# Side-chain replacements in a nanobody designed against a YlxR family protein

The target is a YlxR family protein from Bacillota: MKAKREVKRMCVGCGEMFDKRELIRVVKSPEGEVSLDLTGKKNGRGAYVCNNPECLKKARKRKSIERAFSMKIEDAVYDKMEEEITNAKG

The starting binder is a nanobody (VHH): QVQLQESGGGLVQAGGSLRLSCVASGRSIDDLRMVWFRQAPGKERKFVAAIMYRNPSYAESVKGRFTISRDNAKNTVHLQMNSLKPEDTAVYYCHSIDLDDGKAYWGKGTQVTVSS

Predicted complex (target, then binder):
């Protein structure tokens, strides 16, 4: 059986490479809205972060998502994303 | 529809270990974000650990002491809790988010009590 080709992406928080299935997508919608994309179904440009709040905090501090999307991201947007990773919103 | 059932809670001395299990049905754990939360008396429910496919993550308060893992054959996620402290006393809840539709599910919780 031929081994499945793995798609690797870099976590923009810690800088390490992971299987894409192990990462949470941060998406910039065509309208310019930035949010988490747990299902991978949102339209837009993606960046990837580990499934933990610390990598998102590192990305926030390093501004790596802002560089990837060429835009400023407001604190409220980061706060919402950090909350979503650590909260049980259904 | 996903159903989650926790087990493995109990009373243990400080410094001891417990292993929690969460059995999922209705979906493969490969298609779920599996999360452990805990709720101490009078406190808000707090994130403990999560695993998404093979990538675990942990709250700072439990790093190095707790390990989350998957057993795909049994469709089960485990939380190995070592070096337990009285501060770890809480009801531990298994939680999942279906990665295809975003729906969330909760287990009923299992009590962990750590005596000094």
């Amino acid at each position: 059986m031929k081994a499945k080709r793995e798609v690797k992406r870099m976590c923009v928080g810690c800088g390490e490479m992971f299987d894409k299935r192990e990462l949470i997508r941060v998406v910039k919608s065509p309208e310019g809205e930035v949010s988490l994309d747990l299902t991978g179904k949102k339209n837009g440009r993606g960046a990837y972060v580990c499934n933990n709040p610390e990598c998102l905090k590192k990305a926030r501090k390093r501004k790596s998502i802002e560089r990837a999307f060429s835009m400023k991201i407001e604190d409220a947007v980061y706060d919402k994303m950090e909350e979503e990773i650590t909260n049980a919103k259904g | 529809q996903v159903q989650l059932q926790e087990s493995g809670g109990g009373l243990v001395q400080a410094g001891g270990s417990l292993r929690l299990s969460c059995v999922a049905s209705g979906r493969s754990i490969d298609d779920l974000r599996m999360v452990w939360f805990r709720q101490a008396p009078g406190k808000e429910r707090k994130f403990v650990a999560a695993i998404m496919y093979r990538n675990p993550s942990y709250a700072e308060s439990v790093k190095g002491r707790f390990t989350i893992s998957r057993d795909n054959a049994k469709n089960t996620v485990h939380l190995q809790m070592n070096s337990l402290k009285p501060e770890d006393t809480a009801v531990y809840y298994c939680h999942s988010i279906d990665l295809d539709d975003g729906k969330a599910y909760w287990g009923k919780g299992t009590q962990v009590t750590v005596s000094s």

The site spans the target's loop residues Arg21, Glu22, Leu38, Asn51 and Asn52, strand residue Ile24, and the stretch from Ile85 to Ala88. The binder's CDR2 lies against target Arg21, Glu22 and Asn51, its CDR1 reaches Asn51 and Ile85, and its CDR3 approaches Leu38. Aromatic framework residues cover target Thr86 to Ala88. Numbering is sequential along each chain and follows no antibody scheme.

All structures and binding effects described here, however plausible, are computed predictions and not measurements. Each step makes replacements in the template, the best binder so far, which is initially the starting nanobody.

## Step 1: Asn55Glu/Asp101Tyr

Asn55 in CDR2 rests against target Glu22 and hydrogen-bonds to its backbone, while Asp101 in CDR3 grazes target Thr39. Predicted affinity falls sharply, and the template is kept. The variant cannot be placed reliably on the target. Repulsion between the new glutamate and target Glu22 is plausible, but the two replacements are not separated.

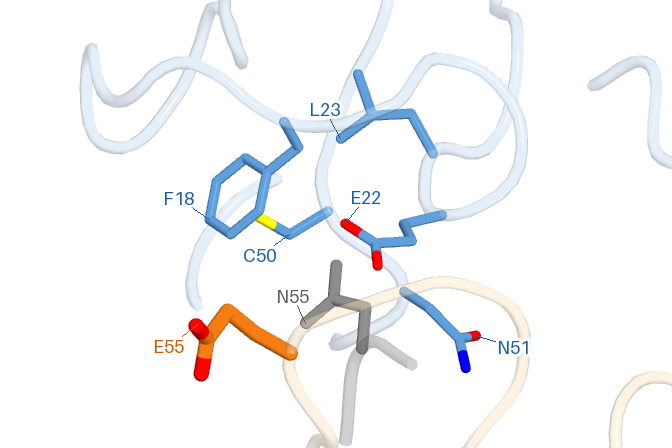
Asn55Glu overlaid on the template's pose near target Phe18, Glu22 and Asn51, with the old side chain gray, the new one orange and target residues blue. Dashes in these pictures mark polar contacts in a single prediction; only those that persist from model to model count as bonds in the text.

## Step 2: Asp98His

Asp98 in CDR3 has only marginal contact with target Thr39. Histidine here is predicted to weaken binding and is dropped. No dependable binding geometry emerges, and the slight original contact does not explain the loss.

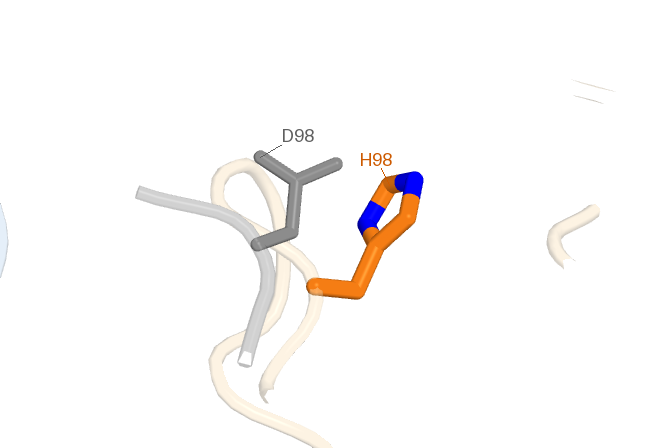
Asp98His overlaid on the template's pose, with no target residue near enough to draw.

## Step 3: Tyr53Phe/Arg54Asp

In CDR2, Tyr53 hydrogen-bonds to target Arg21 and lies against it and Glu22, while Arg54 brushes target Glu6 and Glu22. The pair is expected to reduce affinity greatly and is discarded. The modelled complex is uncertain. Removing the tyrosine hydroxyl could be costly, as could placing an acid near two glutamates.

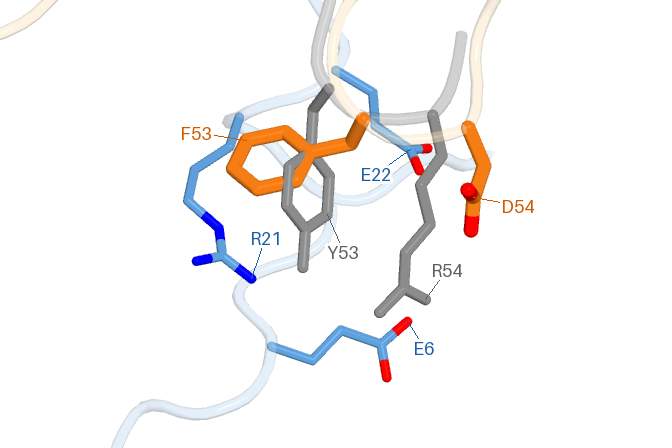
Tyr53Phe/Arg54Asp with target Glu6, Arg21 and Glu22.

## Step 4: Asp98Tyr

Tyrosine replaces Asp98, which only skims target Thr39. This variant is predicted to bind far worse, so the template stands. Its placement is unresolved. Since both histidine and tyrosine fare poorly, the small acidic side chain may help maintain the shape of CDR3.

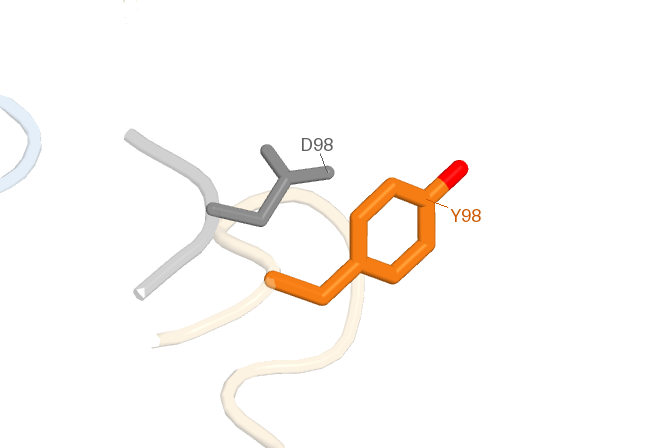
Asp98Tyr superimposed on the template's pose, with no target residue within drawing range.

## Step 5: Arg54Tyr/Asp98His

Both original residues are peripheral, Arg54 near target Glu6 and Glu22 and Asp98 near target Thr39. Predicted affinity falls, and neither replacement is kept. No trustworthy complex is obtained. The outcome resembles that of Asp98His alone and so reveals little about Arg54Tyr.

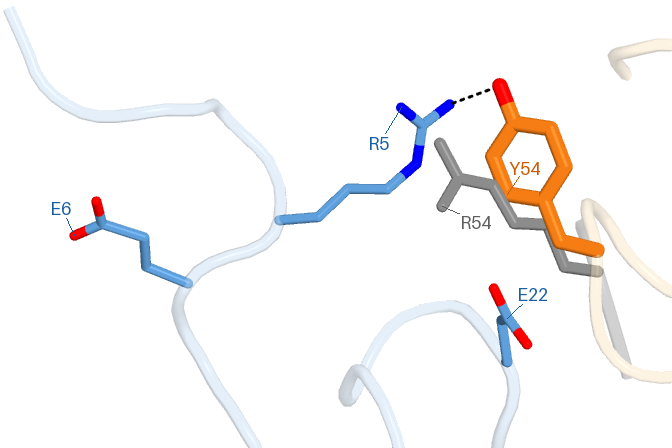
Arg54Tyr with target Arg5, Glu6 and Glu22.

## Step 6: Asp100Lys/Asp101Pro

In CDR3, the backbone of Asp100 hydrogen-bonds to target Lys41, and Asp101 lightly meets target Thr39. The pair is predicted to weaken binding and is set aside. New contacts cannot be assigned with confidence. The lysine might repel target Lys41, or the proline might distort the loop.

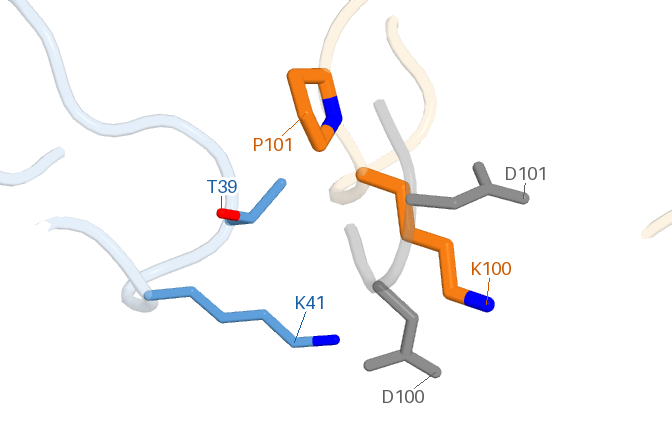
Asp100Lys/Asp101Pro with target Thr39 and Lys41.

## Step 7: Tyr53Asn/Leu99Glu

Tyr53 contacts target Arg21 and Glu22, hydrogen-bonding to the former, and Leu99 in CDR3 just reaches target Leu38 and Thr39. A large fall in affinity is predicted, leaving the template unchanged. The variant has no well-defined pose. Asparagine may be too short to stand in for tyrosine, or a charge may be unwelcome beside target Leu38.

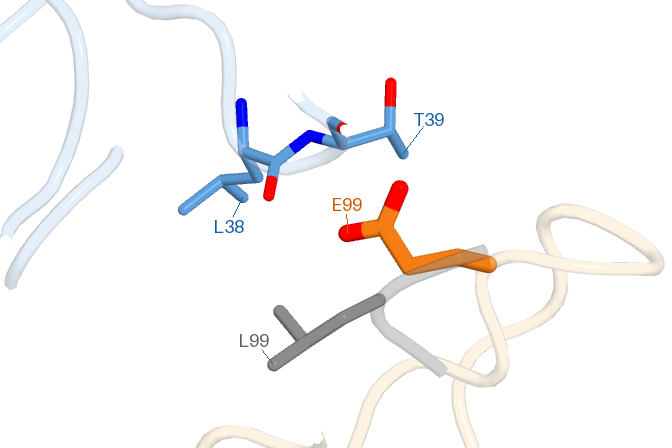
Leu99Glu overlaid on the template's pose beside target Leu38 and Thr39.

## Step 8: Arg33Asn/Asn55Asp

Arg33 in CDR1 hydrogen-bonds to target Asn51 and the backbone of Ile85, and Asn55 bonds to the backbone of target Glu22. The variant is predicted to bind much worse and is rejected. Its orientation is uncertain. A short asparagine probably cannot bridge the two target segments, and position 55 again brings an acid close to target Glu22. Either could account for the loss.

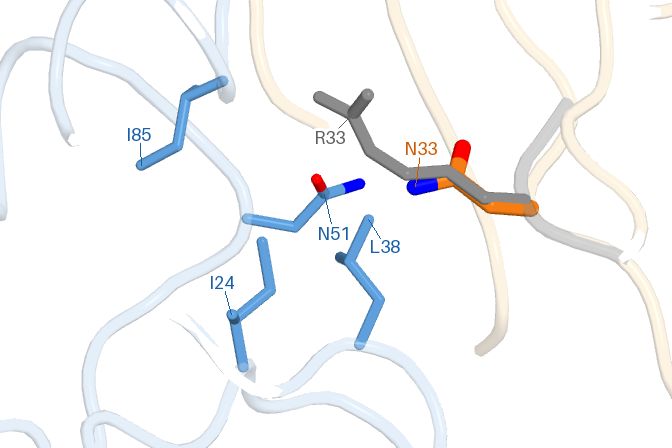
Arg33Asn superimposed on the template's pose among target Ile24, Leu38, Asn51 and Ile85.

## Step 9: Val35Phe

Val35 in CDR1 makes no persistent contact with the target. With phenylalanine, predicted affinity rises sharply, and the variant becomes the template. The ring lies against target Asn51 and Thr86, probably filling space that valine leaves empty.

The binder also shifts. Its Phe47 moves from target Thr86 to Asn52, its Met52 reaches target Glu22, and its Tyr58 backbone bonds to target Asn52. Binder Phe37 loses contact with target Asn87, and binder Asn55 loses its hydrogen bond to target Glu22.

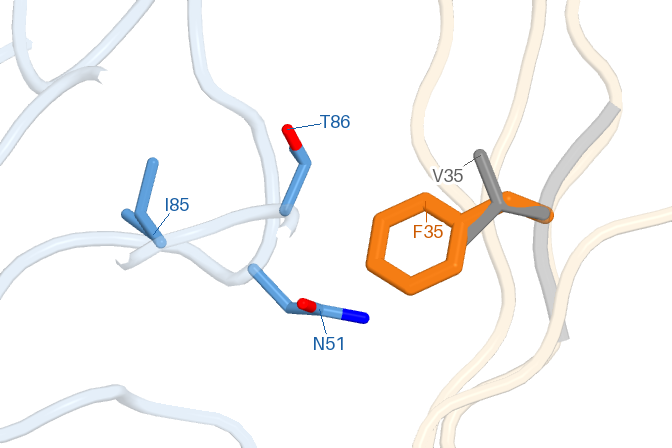
Val35Phe with target Asn51, Ile85 and Thr86, the previous binder overlaid on the new pose.

## Step 10: Asn55Leu

In the new template, Asn55 sits against target Phe18 and Glu22. Leucine is expected to enhance affinity and is carried forward. It keeps both contacts, and the backbones of binder residues 54 and 55 gain hydrogen bonds to target Glu22. A nonpolar side chain likely suits the neighbouring aromatic ring, consistent with the poor predictions for both pairs that put an acid here.

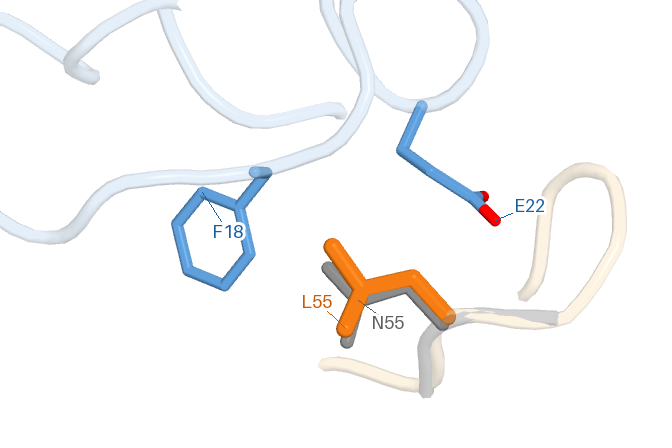
Asn55Leu with target Phe18 and Glu22.

## Step 11: Tyr58Asn

Tyr58 in CDR2 hydrogen-bonds through its backbone to target Asn52. The replacement is predicted to strengthen binding and joins the template. The backbone bond persists, while binder Ser57 loses its bond to the backbone of target Asn51. These contacts do not explain the gain.

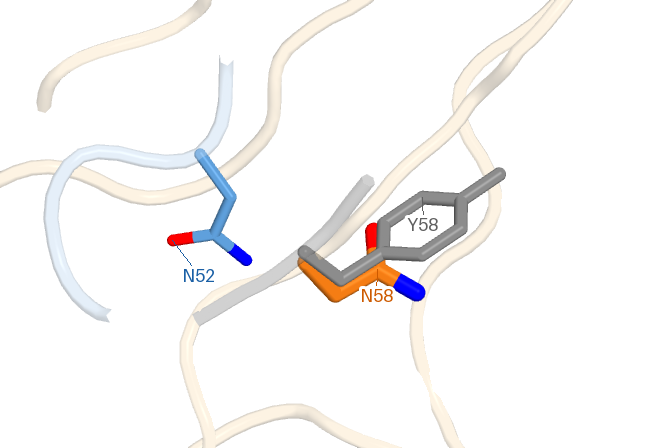
Tyr58Asn with target Asn52.

## Step 12: Tyr53Glu/Gly102Leu

Tyr53 lies against target Arg21 and Glu22, hydrogen-bonded to the arginine, and Gly102 in CDR3 grazes target Asn87. Predicted affinity is essentially unchanged, and the template is retained. Glu53 forms a salt bridge with target Arg21 and a backbone hydrogen bond to Glu22, but also sits near the latter's negative charge. Leu102 meets target Leu38 and Thr39. Elsewhere, binder Ile97 gains contact with target Asn87, while packing against target Leu23 and Glu54 is lost. The gains and costs may cancel.

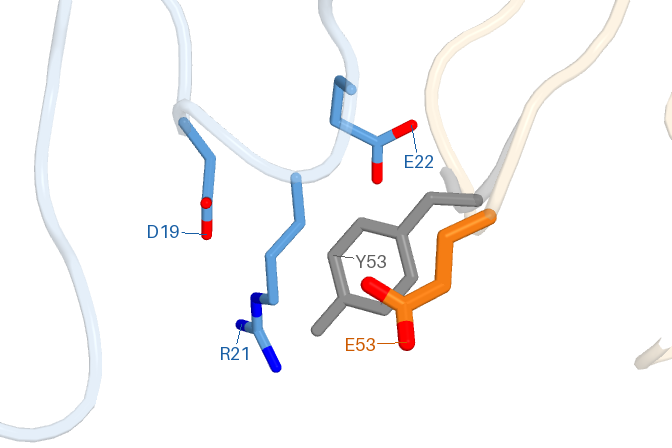
Tyr53Glu with target Asp19, Arg21 and Glu22.

## Step 13: Ile97Thr/Leu99Asn

In the template's CDR3, Ile97 rests on target Thr86, and Leu99 brushes target Leu38 and Thr39. The variant is predicted to bind better and becomes the template. Thr97 hydrogen-bonds to target Asn87 and Asn99 to the backbone of target Leu38, each also packing against its partner. The backbone of binder Gly102 adds a bond to target Asn87, although binder Leu55 loses its bond to target Glu22. The small polar side chains probably anchor CDR3, but their individual shares are unknown.

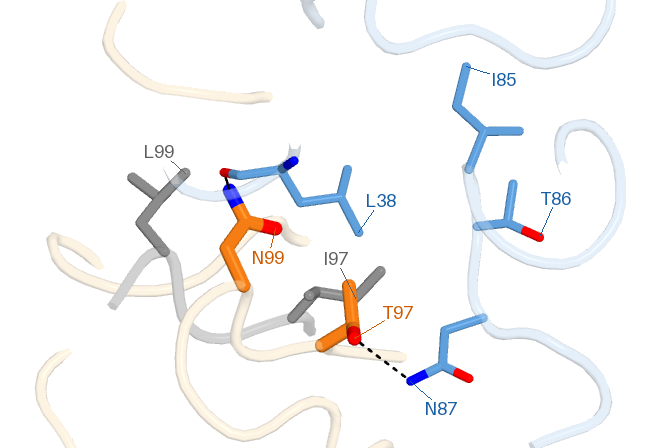
Ile97Thr/Leu99Asn with target Leu38, Ile85, Thr86 and Asn87.

## Step 14: Ala59Asn

Ala59 in CDR2 makes glancing contact with target Glu54. Asparagine is expected to reduce affinity and is not adopted. It does hydrogen-bond to Glu54, and binder residues 54 and 55 regain backbone bonds to target Glu22, but binder Phe35 loses contact with target Asn51. The larger side chain may disturb packing worth more than the added bonds.

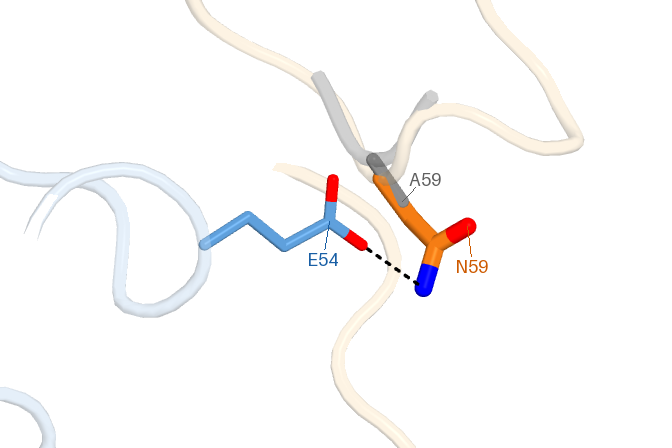
Ala59Asn with target Glu54.

## Step 15: Ala59Asp

The same alanine, at the edge of target Glu54, becomes aspartate. Predicted affinity falls steeply, and alanine stays. As with asparagine, the bonds to target Glu22 return and binder Phe35 parts from target Asn51. In addition, the backbones of binder Asn58 and Glu60 lose their bonds to target Asn52 and Glu54, respectively. Aspartate and asparagine are similar in size, so repulsion from Glu54 likely explains the extra penalty.

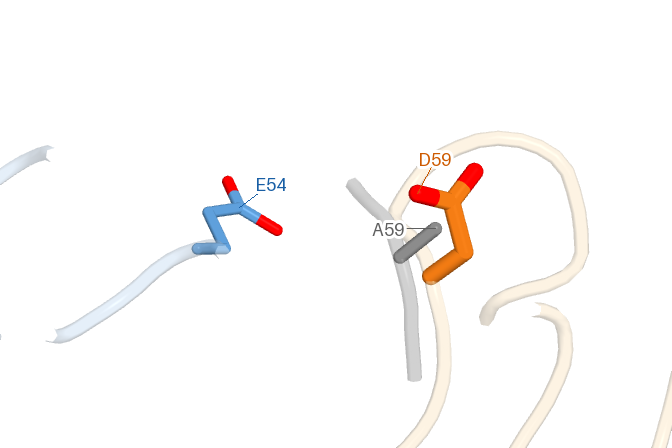
Ala59Asp with target Glu54.

## Step 16: Asn58Ser

Asn58 engages target Asn52 through a backbone hydrogen bond. Serine is predicted to bind about equally well, and the template keeps asparagine. The bond is preserved. Taken with Tyr58Asn, this suggests that the position works through its backbone and accommodates small polar side chains more readily than a bulky ring.

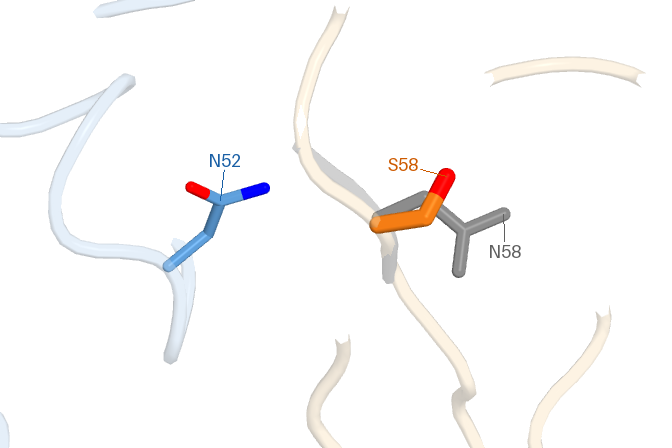
Asn58Ser with target Asn52.

## Step 17: Asn99Trp

Asn99 lies against target Leu38 and hydrogen-bonds to its backbone. Tryptophan is predicted to weaken binding greatly and is discarded. It scarcely reaches Leu38, and binder Thr97 loses both its bond and its packing with target Asn87. Backbone bonds regained at target Glu22 apparently do not compensate. The large ring probably fits poorly and unseats the adjoining part of CDR3.

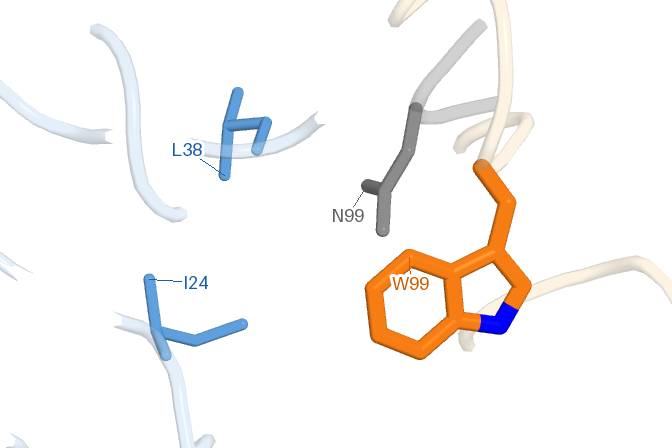
Asn99Trp with target Ile24 and Leu38.

## The resulting design: Val35Phe/Asn55Leu/Tyr58Asn/Ile97Thr/Leu99Asn

The best design overall is the template from step 13: QVQLQESGGGLVQAGGSLRLSCVASGRSIDDLRMFWFRQAPGKERKFVAAIMYRLPSNAESVKGRFTISRDNAKNTVHLQMNSLKPEDTAVYYCHSTDNDDGKAYWGKGTQVTVSS

It is predicted to bind far better than the starting nanobody, and its interface is modelled with confidence.

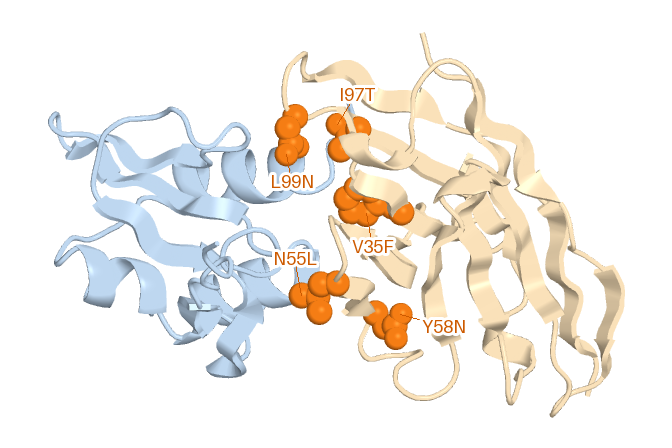
The whole final complex, with the target pale blue, the binder pale orange and side chains that differ from the start shown as orange spheres.

## What the target wants from a binder

The predictions favor an aromatic ring at binder position 35, against target Asn51 and Thr86, where phenylalanine gives the largest gain. Nearby, binder Arg33 bridges target Asn51 and Ile85. Framework Phe37 and Trp106 cover target Ala88, and Phe47 lies on target Asn52 and Pro53, although these three aromatics are never varied.

In CDR2, the favored residues are a nonpolar leucine at 55 beside target Phe18, a small polar residue at 58 and alanine at 59. Binder Met52 packs across target Glu22 to Ile24, and position 53 appears to need a bonding partner for target Arg21. In CDR3, the predictions favor threonine at 97 and asparagine at 99 together, compact side chains that hydrogen-bond to target Asn87 and the backbone of Leu38.

The predictions disfavor an acid at binder position 59 near target Glu54, tryptophan at 99 and, at least in the starting design, a ring in place of Asp98. Acids at binder positions 54 and 55, removal of Arg33 and the Asp100Lys/Asp101Pro combination also look unfavorable, but that evidence comes only from paired replacements with uncertain structures.